Side-chain requirements of a minibinder for a leucine-rich repeat protein

The target was a disease resistance R13L4/SHOC-2-like LRR domain-containing protein from Percomorphaceae, represented by this sequence: MGKKTKAAEGKTITSKAAQNCVELTPEGKRRLNLSFKELAVVPKCIQKLCVMDELDLSRNRIRTVPDFIDSFISICALDLHSNYLEQLPGAIGRLRNLLVLNLCNNRLTSLPSELGLLKNLHTLNLCINQLDALPSSFGALKELCHVSLSDNRFARFPGCLSRLDKLQEVNMAGNPVLAKEAAGHESLVMTERFYMVKESVLCGVCLNKCQAERREMEQ

The starting design was a helical minibinder of 65 residues: MKLTKQEVQDLFFEAERMAIEGYEENGEPFDKETIKKYLKKLMKKYGFDIKDYKEEIKKLINFDF

Predicted starting complex, target first:
Amino acid sequence: MGKKTKAAEGKTITSKAAQNCVELTPEGKRRLNLSFKELAVVPKCIQKLCVMDELDLSRNRIRTVPDFIDSFISICALDLHSNYLEQLPGAIGRLRNLLVLNLCNNRLTSLPSELGLLKNLHTLNLCINQLDALPSSFGALKELCHVSLSDNRFARFPGCLSRLDKLQEVNMAGNPVLAKEAAGHESLVMTERFYMVKESVLCGVCLNKCQAERREMEQ
Amino acid sequence: MKLTKQEVQDLFFEAERMAIEGYEENGEPFDKETIKKYLKKLMKKYGFDIKDYKEEIKKLINFDF
């Protein structure tokens, strides 16, 4: 291949360099910040740094998440956004303390059913992927409040989310479900439950109407 | 009219996608400044000023989405 795939030819990192990426957040959380490191793989050496509250692997060139991700049993936030992930291992479902999982801007076509085991999950970002369905096990994510599914391939609203009473926000912008079925009406904009639409697809009159009509859906 | 937190997040990740494409196709740097450049363009295109969202953007760049 004449063009090297720059996203596939990332770097690795030493154990010492990884230790220097441990930060304290303003809230006193221990974060392992490996974002912007051009990593091609999740470095095996970080397994020794598994006592962490947050793991940031965003903005790298990672194609697979290894099973040892389950060593990070204490994390409440995992950021894998802007990588080249095509799938996730079921091992990610063992991260039972997760509150926030960011998988935006990857190449995901499916998700493992084990994500339904993340019973504390509050925020799930899946925007800019190639998903057309969610596992039915997502009906068990009873703490889920915020979901972004924008810019995916959903032809229908995923029914497993309809049973989640704590959902406040589901973003479905940029999926075929609205362009094909709505017939020119984009009523799901700016609602706290179902839809956040980029400004370019919304008229001002429709926005005002959508906000007024969505109060019933909040009950 | 002000963008919600989620809308800022969506625009931010769109800007990141543009930065990744610029890196892969044209050899542009993939860094925080390039992402901000594209985000500024996107926000201006839709009638919003990036300066009004400094704290939200700082959180997104630093893993506090």

The site spanned strands and loops of the target's repeats. Phe36, Arg59 and Arg61 lay in the early repeats, followed by a largely polar stretch including His81, Ser82, Asn102 and Asn105, and then by Ile128, Asp151, Glu169 and Tyr195. All structures and effects on binding were computed by a predictive model, and none was measured. Each mutant was built from and compared with the best sequence so far, termed the working design.

The first mutation changed Ile35 to Tyr in the binder's second helix. The starting design could not be placed reliably on the target, so the isoleucine had no assignable contacts. With this mutation, contact with the target was predicted to weaken. The mutant's placement was also uncertain, leaving no structural explanation, and Ile35 was retained.

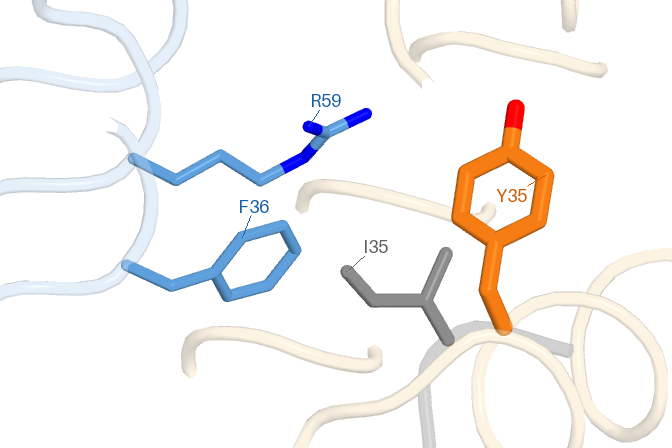
Ile35 to Tyr, with the old side chain in gray, the new one in orange, and target Phe36 and Arg59 in blue. The close-ups each come from a single predicted structure, whose polar contacts are dashed; the text counts only contacts that most of the models share.

Ile61 to Tyr made the same substitution in a binder loop, where the original contacts were likewise unknown. It was expected to weaken binding. Again no dependable binding mode emerged to suggest why, and the mutation was discarded.

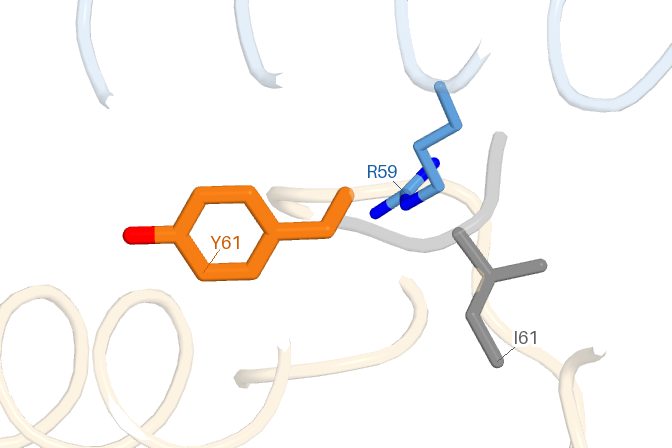
Ile61 to Tyr, shown with target Arg59.

Tyr23 to Met replaced an aromatic residue of the first helix, also without defined contacts, with a slimmer, flexible one. The change was predicted to be favorable for binding and entered the working design. Met23 made no consistent contact with the target, so direct interactions did not account for the gain.

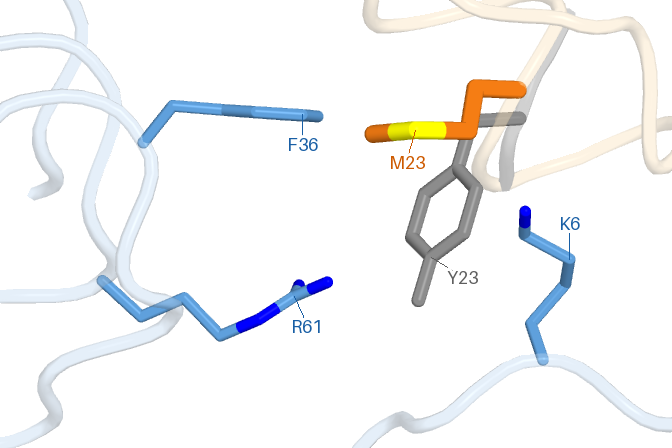
Tyr23 to Met, shown with target Lys6, Phe36 and Arg61.

Glu14 to Lys reversed a charge on the first helix, where the glutamate had lain close to the similarly charged target Asp151. On this reversal, the modelled interaction strengthened, and the lysine was kept. Lys14 formed a salt bridge with Asp151, probably turning a repulsion into an attraction. The binder also shifted, bringing its Ile35 against target Phe36 and its Ile61 against target Phe36 and Arg59, while its Thr4 lost a hydrogen bond to target Glu169.

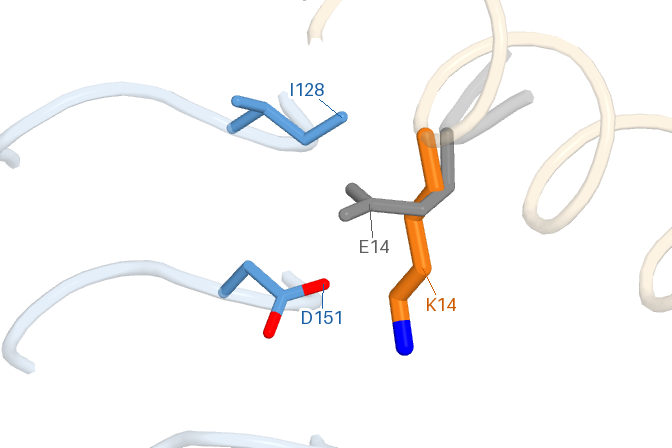
Glu14 to Lys, shown with target Ile128 and Asp151.

Phe13 to Tyr added a hydroxyl to a first-helix ring that rested on target His81, Cys104 and Cys127. This was expected to improve binding greatly, and it was carried forward. Tyr13 preserved the packing and added a hydrogen bond to target Asn102, although the binder moved and its Asp10 lost a hydrogen bond to target Ser148. Tyrosine apparently suited a patch that offered both a surface for the ring and a polar partner at its edge.

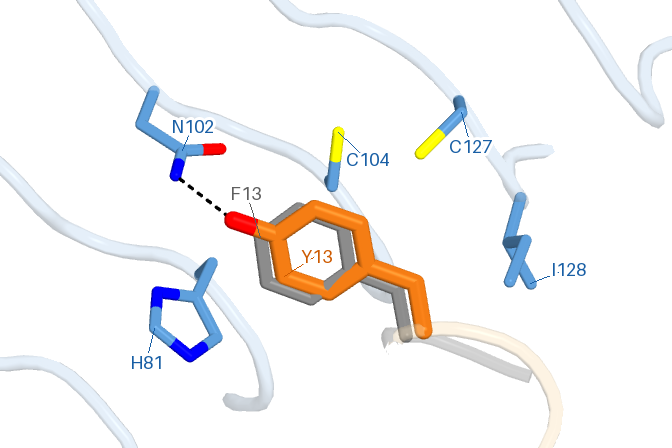
Phe13 to Tyr, shown with target His81, Asn102, Cys104 and Cys127.

Further along that helix, Ile20 to Gln replaced a hydrophobic side chain lying against target Ser82. The mutation was computed to be roughly neutral for binding and was not adopted. Gln20 hydrogen-bonded to the Ser82 backbone and to target Asn105. As the binder adjusted, its Met23 met target Arg61, and its Arg17 exchanged packing against target Ile128 for a hydrogen bond to the backbone of target Asn106. The new bonds may only have repaid the lost packing and the cost of stripping water from an amide.

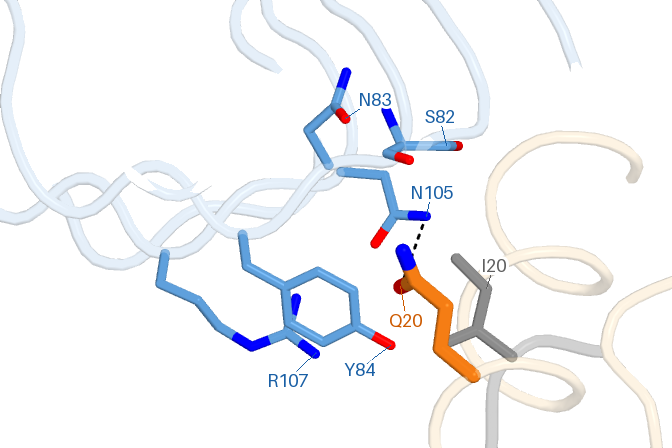
Ile20 to Gln, shown with target Ser82, Tyr84 and Asn105.

The next mutant combined Met23 to Asp with Tyr46 to Arg. Met23 had only grazed target Arg61 and Tyr84, and Tyr46, in the second helix, had no stable partner on the target. With both applied, the predicted interaction weakened sharply, and neither was kept. Asp23 formed a salt bridge with Arg61 and Arg46 remained unengaged, but the binder shifted and its Lys32, Ile35 and Ile61 all left target Phe36. That loss plausibly outweighed the bridge and other new contacts, though neither mutation could be blamed individually.

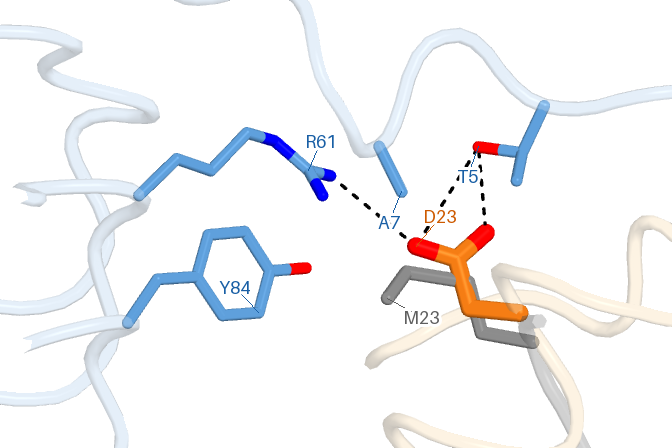
Met23 to Asp, shown with target Arg61 and Tyr84.

Gln6 to Phe altered the start of the first helix, where the glutamine lay against target Glu169 and Phe194. It was expected to weaken binding, so Gln6 stayed. The new ring contacted target Thr123, His146 and Glu169. In the altered pose, binder Asp10 and Phe63 gained contacts, but binder Ile20 left target Ser82, and binder Lys32 and Ile35 left target Phe36. Accommodating the ring may have loosened the other end of the interface.

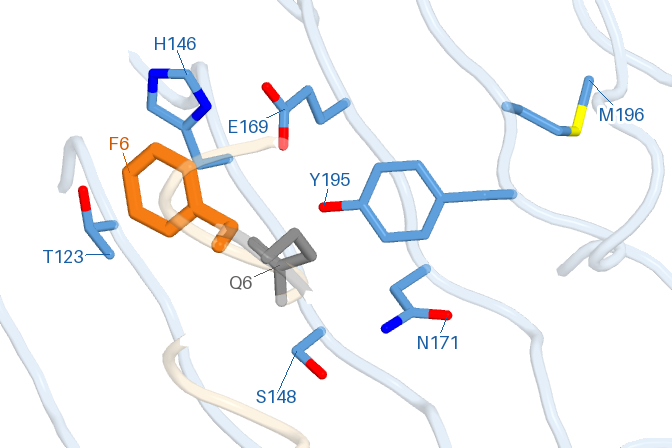
Gln6 to Phe, shown with target Thr123, His146 and Glu169.

Glu16 to Ser shortened a first-helix residue that lay along target Arg59, formed a salt bridge with it, and hydrogen-bonded to target His81 and Ser82. The substitution was predicted to be highly unfavorable and was rejected. The binder could no longer be positioned with confidence, suggesting that serine, short and uncharged, could not sustain an anchoring network.

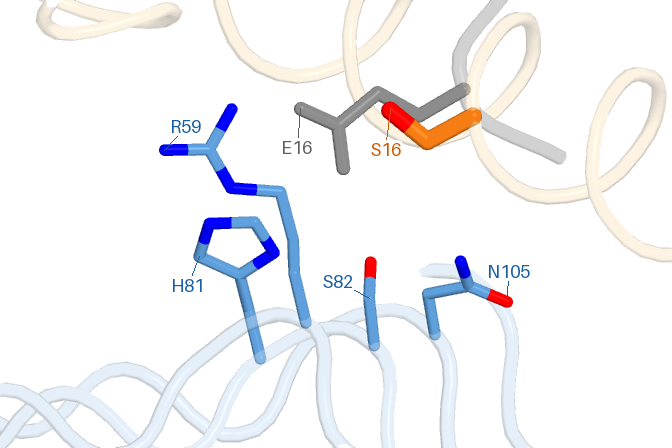
Glu16 to Ser, shown with target Arg59, His81 and Ser82.

Glu16 to Arg and Arg17 to Asp together reversed two adjacent charges. Glu16 held the network just described, while Arg17 rested on target Asn105 and Ile128. When both were reversed, contact with the target was predicted to weaken severely, and the working design was unchanged. No reliable pose remained. An arginine facing target Arg59 would probably be repelled, but its effect could not be separated from that of Asp17.

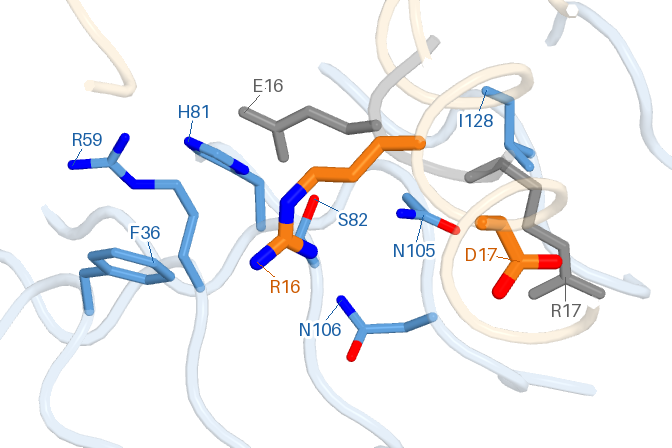
Glu16 to Arg and Arg17 to Asp, shown with target Arg59, His81, Ser82, Asn105 and Ile128.

Lys14 to Ile exchanged a charged side chain, then bridging target Asp151 and Glu192, for a branched hydrophobic one. The mutation was expected to reduce binding and was set aside. Ile14 merely brushed target Ile128, Asp151 and Arg193. Binder Leu11 and Tyr46 moved onto target Phe194, but this packing seemingly did not make up for the salt bridges.

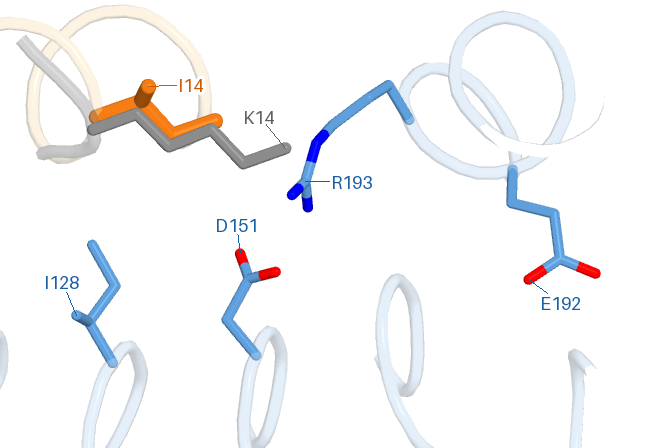
Lys14 to Ile, shown with target Ile128, Asp151, Glu192 and Arg193.

Gln9 to Glu was then paired with Ile20 to Gln, both in the first helix. Gln9 had made only glancing contact with target Asn125, and Ile20 lay against target Ser82. The pair was predicted to be favorable for binding, and both joined the working design. Gln20 packed against Ser82 and again hydrogen-bonded to its backbone and to target Asn105. Binder Met23 and Arg17 rearranged much as with Gln20 alone, although Arg17 now also approached the like-charged target Arg107. Since Gln20 alone had been about neutral, the gain appeared to need Glu9, by itself or in combination. Glu9 had no persistent target contact, however, and its role remained unexplained.

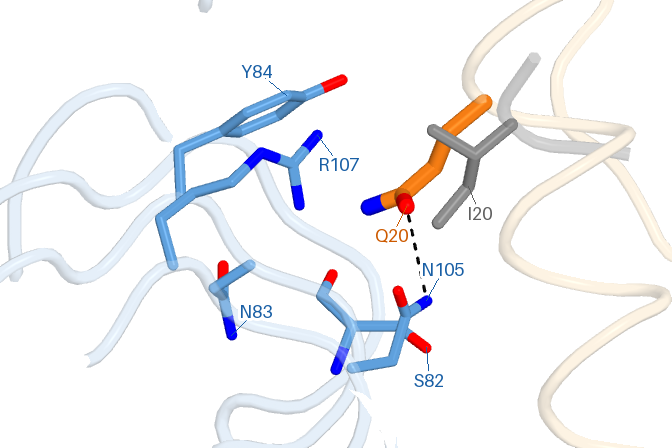
Ile20 to Gln in the double mutant, shown with target Ser82, Asn105 and Arg107.

Glu16 to Thr placed a branched, hydroxyl-bearing residue where the glutamate still engaged target Arg59, His81 and Ser82. With threonine in place, the modelled interaction weakened, and Glu16 was retained. Thr16 scarcely reached target Arg59, Ser82 and Asn105. Binder Phe12 gained contact with His81, but binder Ile61 withdrew from target Phe36 and Arg59. Like serine, threonine probably lacked the necessary reach and charge.

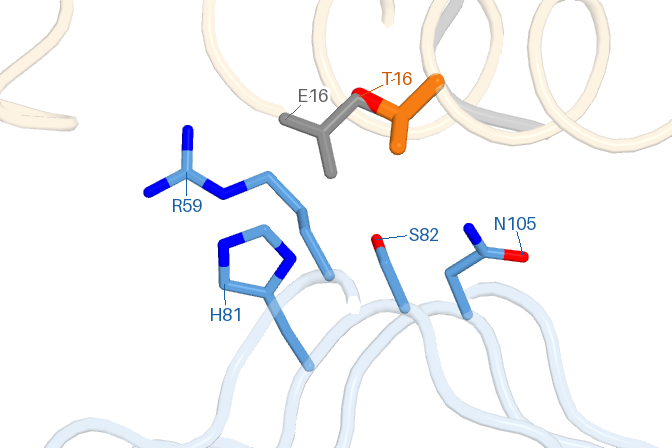
Glu16 to Thr, shown with target Arg59, His81, Ser82 and Asn105.

Asp10 to Asn and Glu16 to Gln converted two first-helix carboxylates into amides of similar size. Asp10 had hydrogen-bonded to target Ser150, Asn171 and Tyr195, and Glu16 had its usual partners. The pair was expected to weaken binding greatly and was discarded. Asn10 bonded to target Ser150 and Asp151, giving up the other two partners. Gln16 hydrogen-bonded to target Arg59, His81 and Ser82 but formed no salt bridge, and binder Ile61 again lost its packing. Shape without charge thus seemed insufficient at one or both positions.

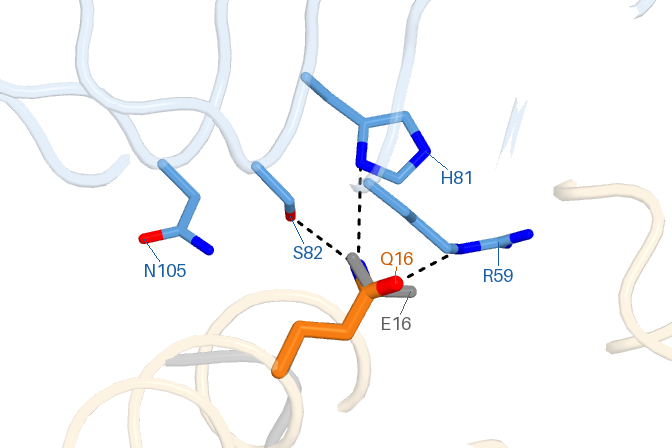
Glu16 to Gln, shown with target Arg59, His81 and Ser82.

Lys14 to Ile was next combined with Asp31 to Glu. Lys14 now lay against target Ile128 while bridging target Asp151, and Asp31, in a binder loop, skimmed target Phe36. This combination was computed to be strongly unfavorable and was not kept. Ile14 preserved the packing without the salt bridge, and Glu31 remained marginal. The binder shifted, its Gln6 losing a hydrogen bond to target Glu169 and its Phe30 leaving Phe36. The missing positive charge probably contributed, as in the single mutant, but an effect of Glu31 could not be excluded.

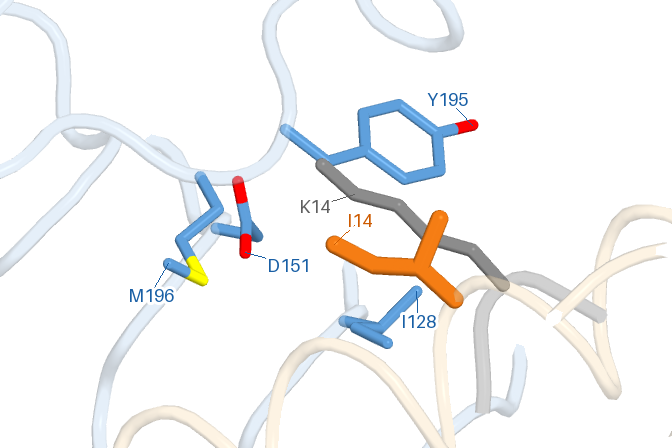
Lys14 to Ile in the double mutant, shown with target Ile128 and Asp151.

Glu24 to Asp shortened a first-helix side chain that packed against and hydrogen-bonded to target Tyr84. With this mutation, predicted binding persisted essentially unchanged, and Glu24 stayed. Asp24 maintained both interactions and added a salt bridge with target Arg61. Either acid apparently served Tyr84, and the extra bridge brought no evident benefit.

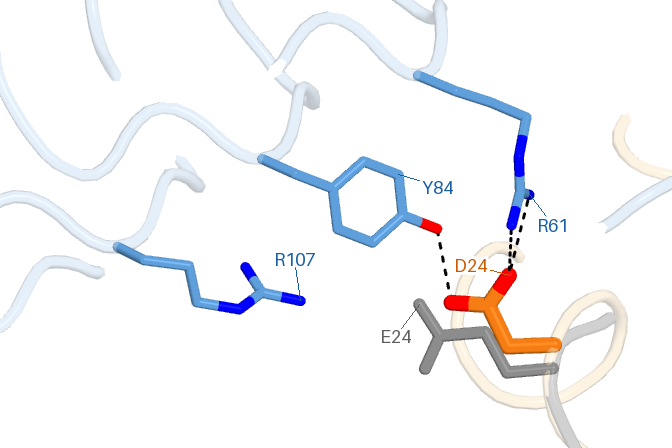
Glu24 to Asp, shown with target Arg61, Tyr84 and Arg107.

The best design overall, predicted to bind far better than the start and with a confidently modelled interface, carried Gln9 to Glu, Phe13 to Tyr, Glu14 to Lys, Ile20 to Gln and Tyr23 to Met: MKLTKQEVEDLFYKAERMAQEGMEENGEPFDKETIKKYLKKLMKKYGFDIKDYKEEIKKLINFDF

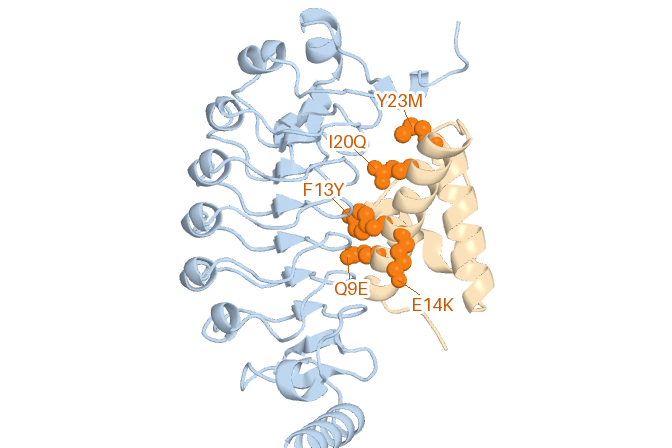
The final complex, with the target in pale blue, the binder in pale orange and the mutated side chains as orange spheres.

Taken together, the predictions favored a binder whose first helix matched the target's charges and polar groups. The clearest preferences were for Tyr13, combining ring packing with a hydrogen bond to target Asn102; a positive residue at position 14, facing target Asp151; and a long, acidic Glu16, reaching target Arg59, His81 and Ser82. Binder Gln6, Glu7, Asp10 and Arg17 extended this polar face. Position 24 accepted either acid, methionine was preferred to tyrosine at position 23, and Gln20 was favored only alongside Glu9. Beyond that helix, binder Phe30, Lys32, Ile35 and Ile61 supplied nonpolar packing around target Phe36. The predictions disfavored removing the charge at position 14, shortening Glu16, neutralizing Asp10 and Glu16 together, and placing phenylalanine at position 6. They also disfavored every mutant that gave up packing on target Phe36, whatever contacts it gained elsewhere.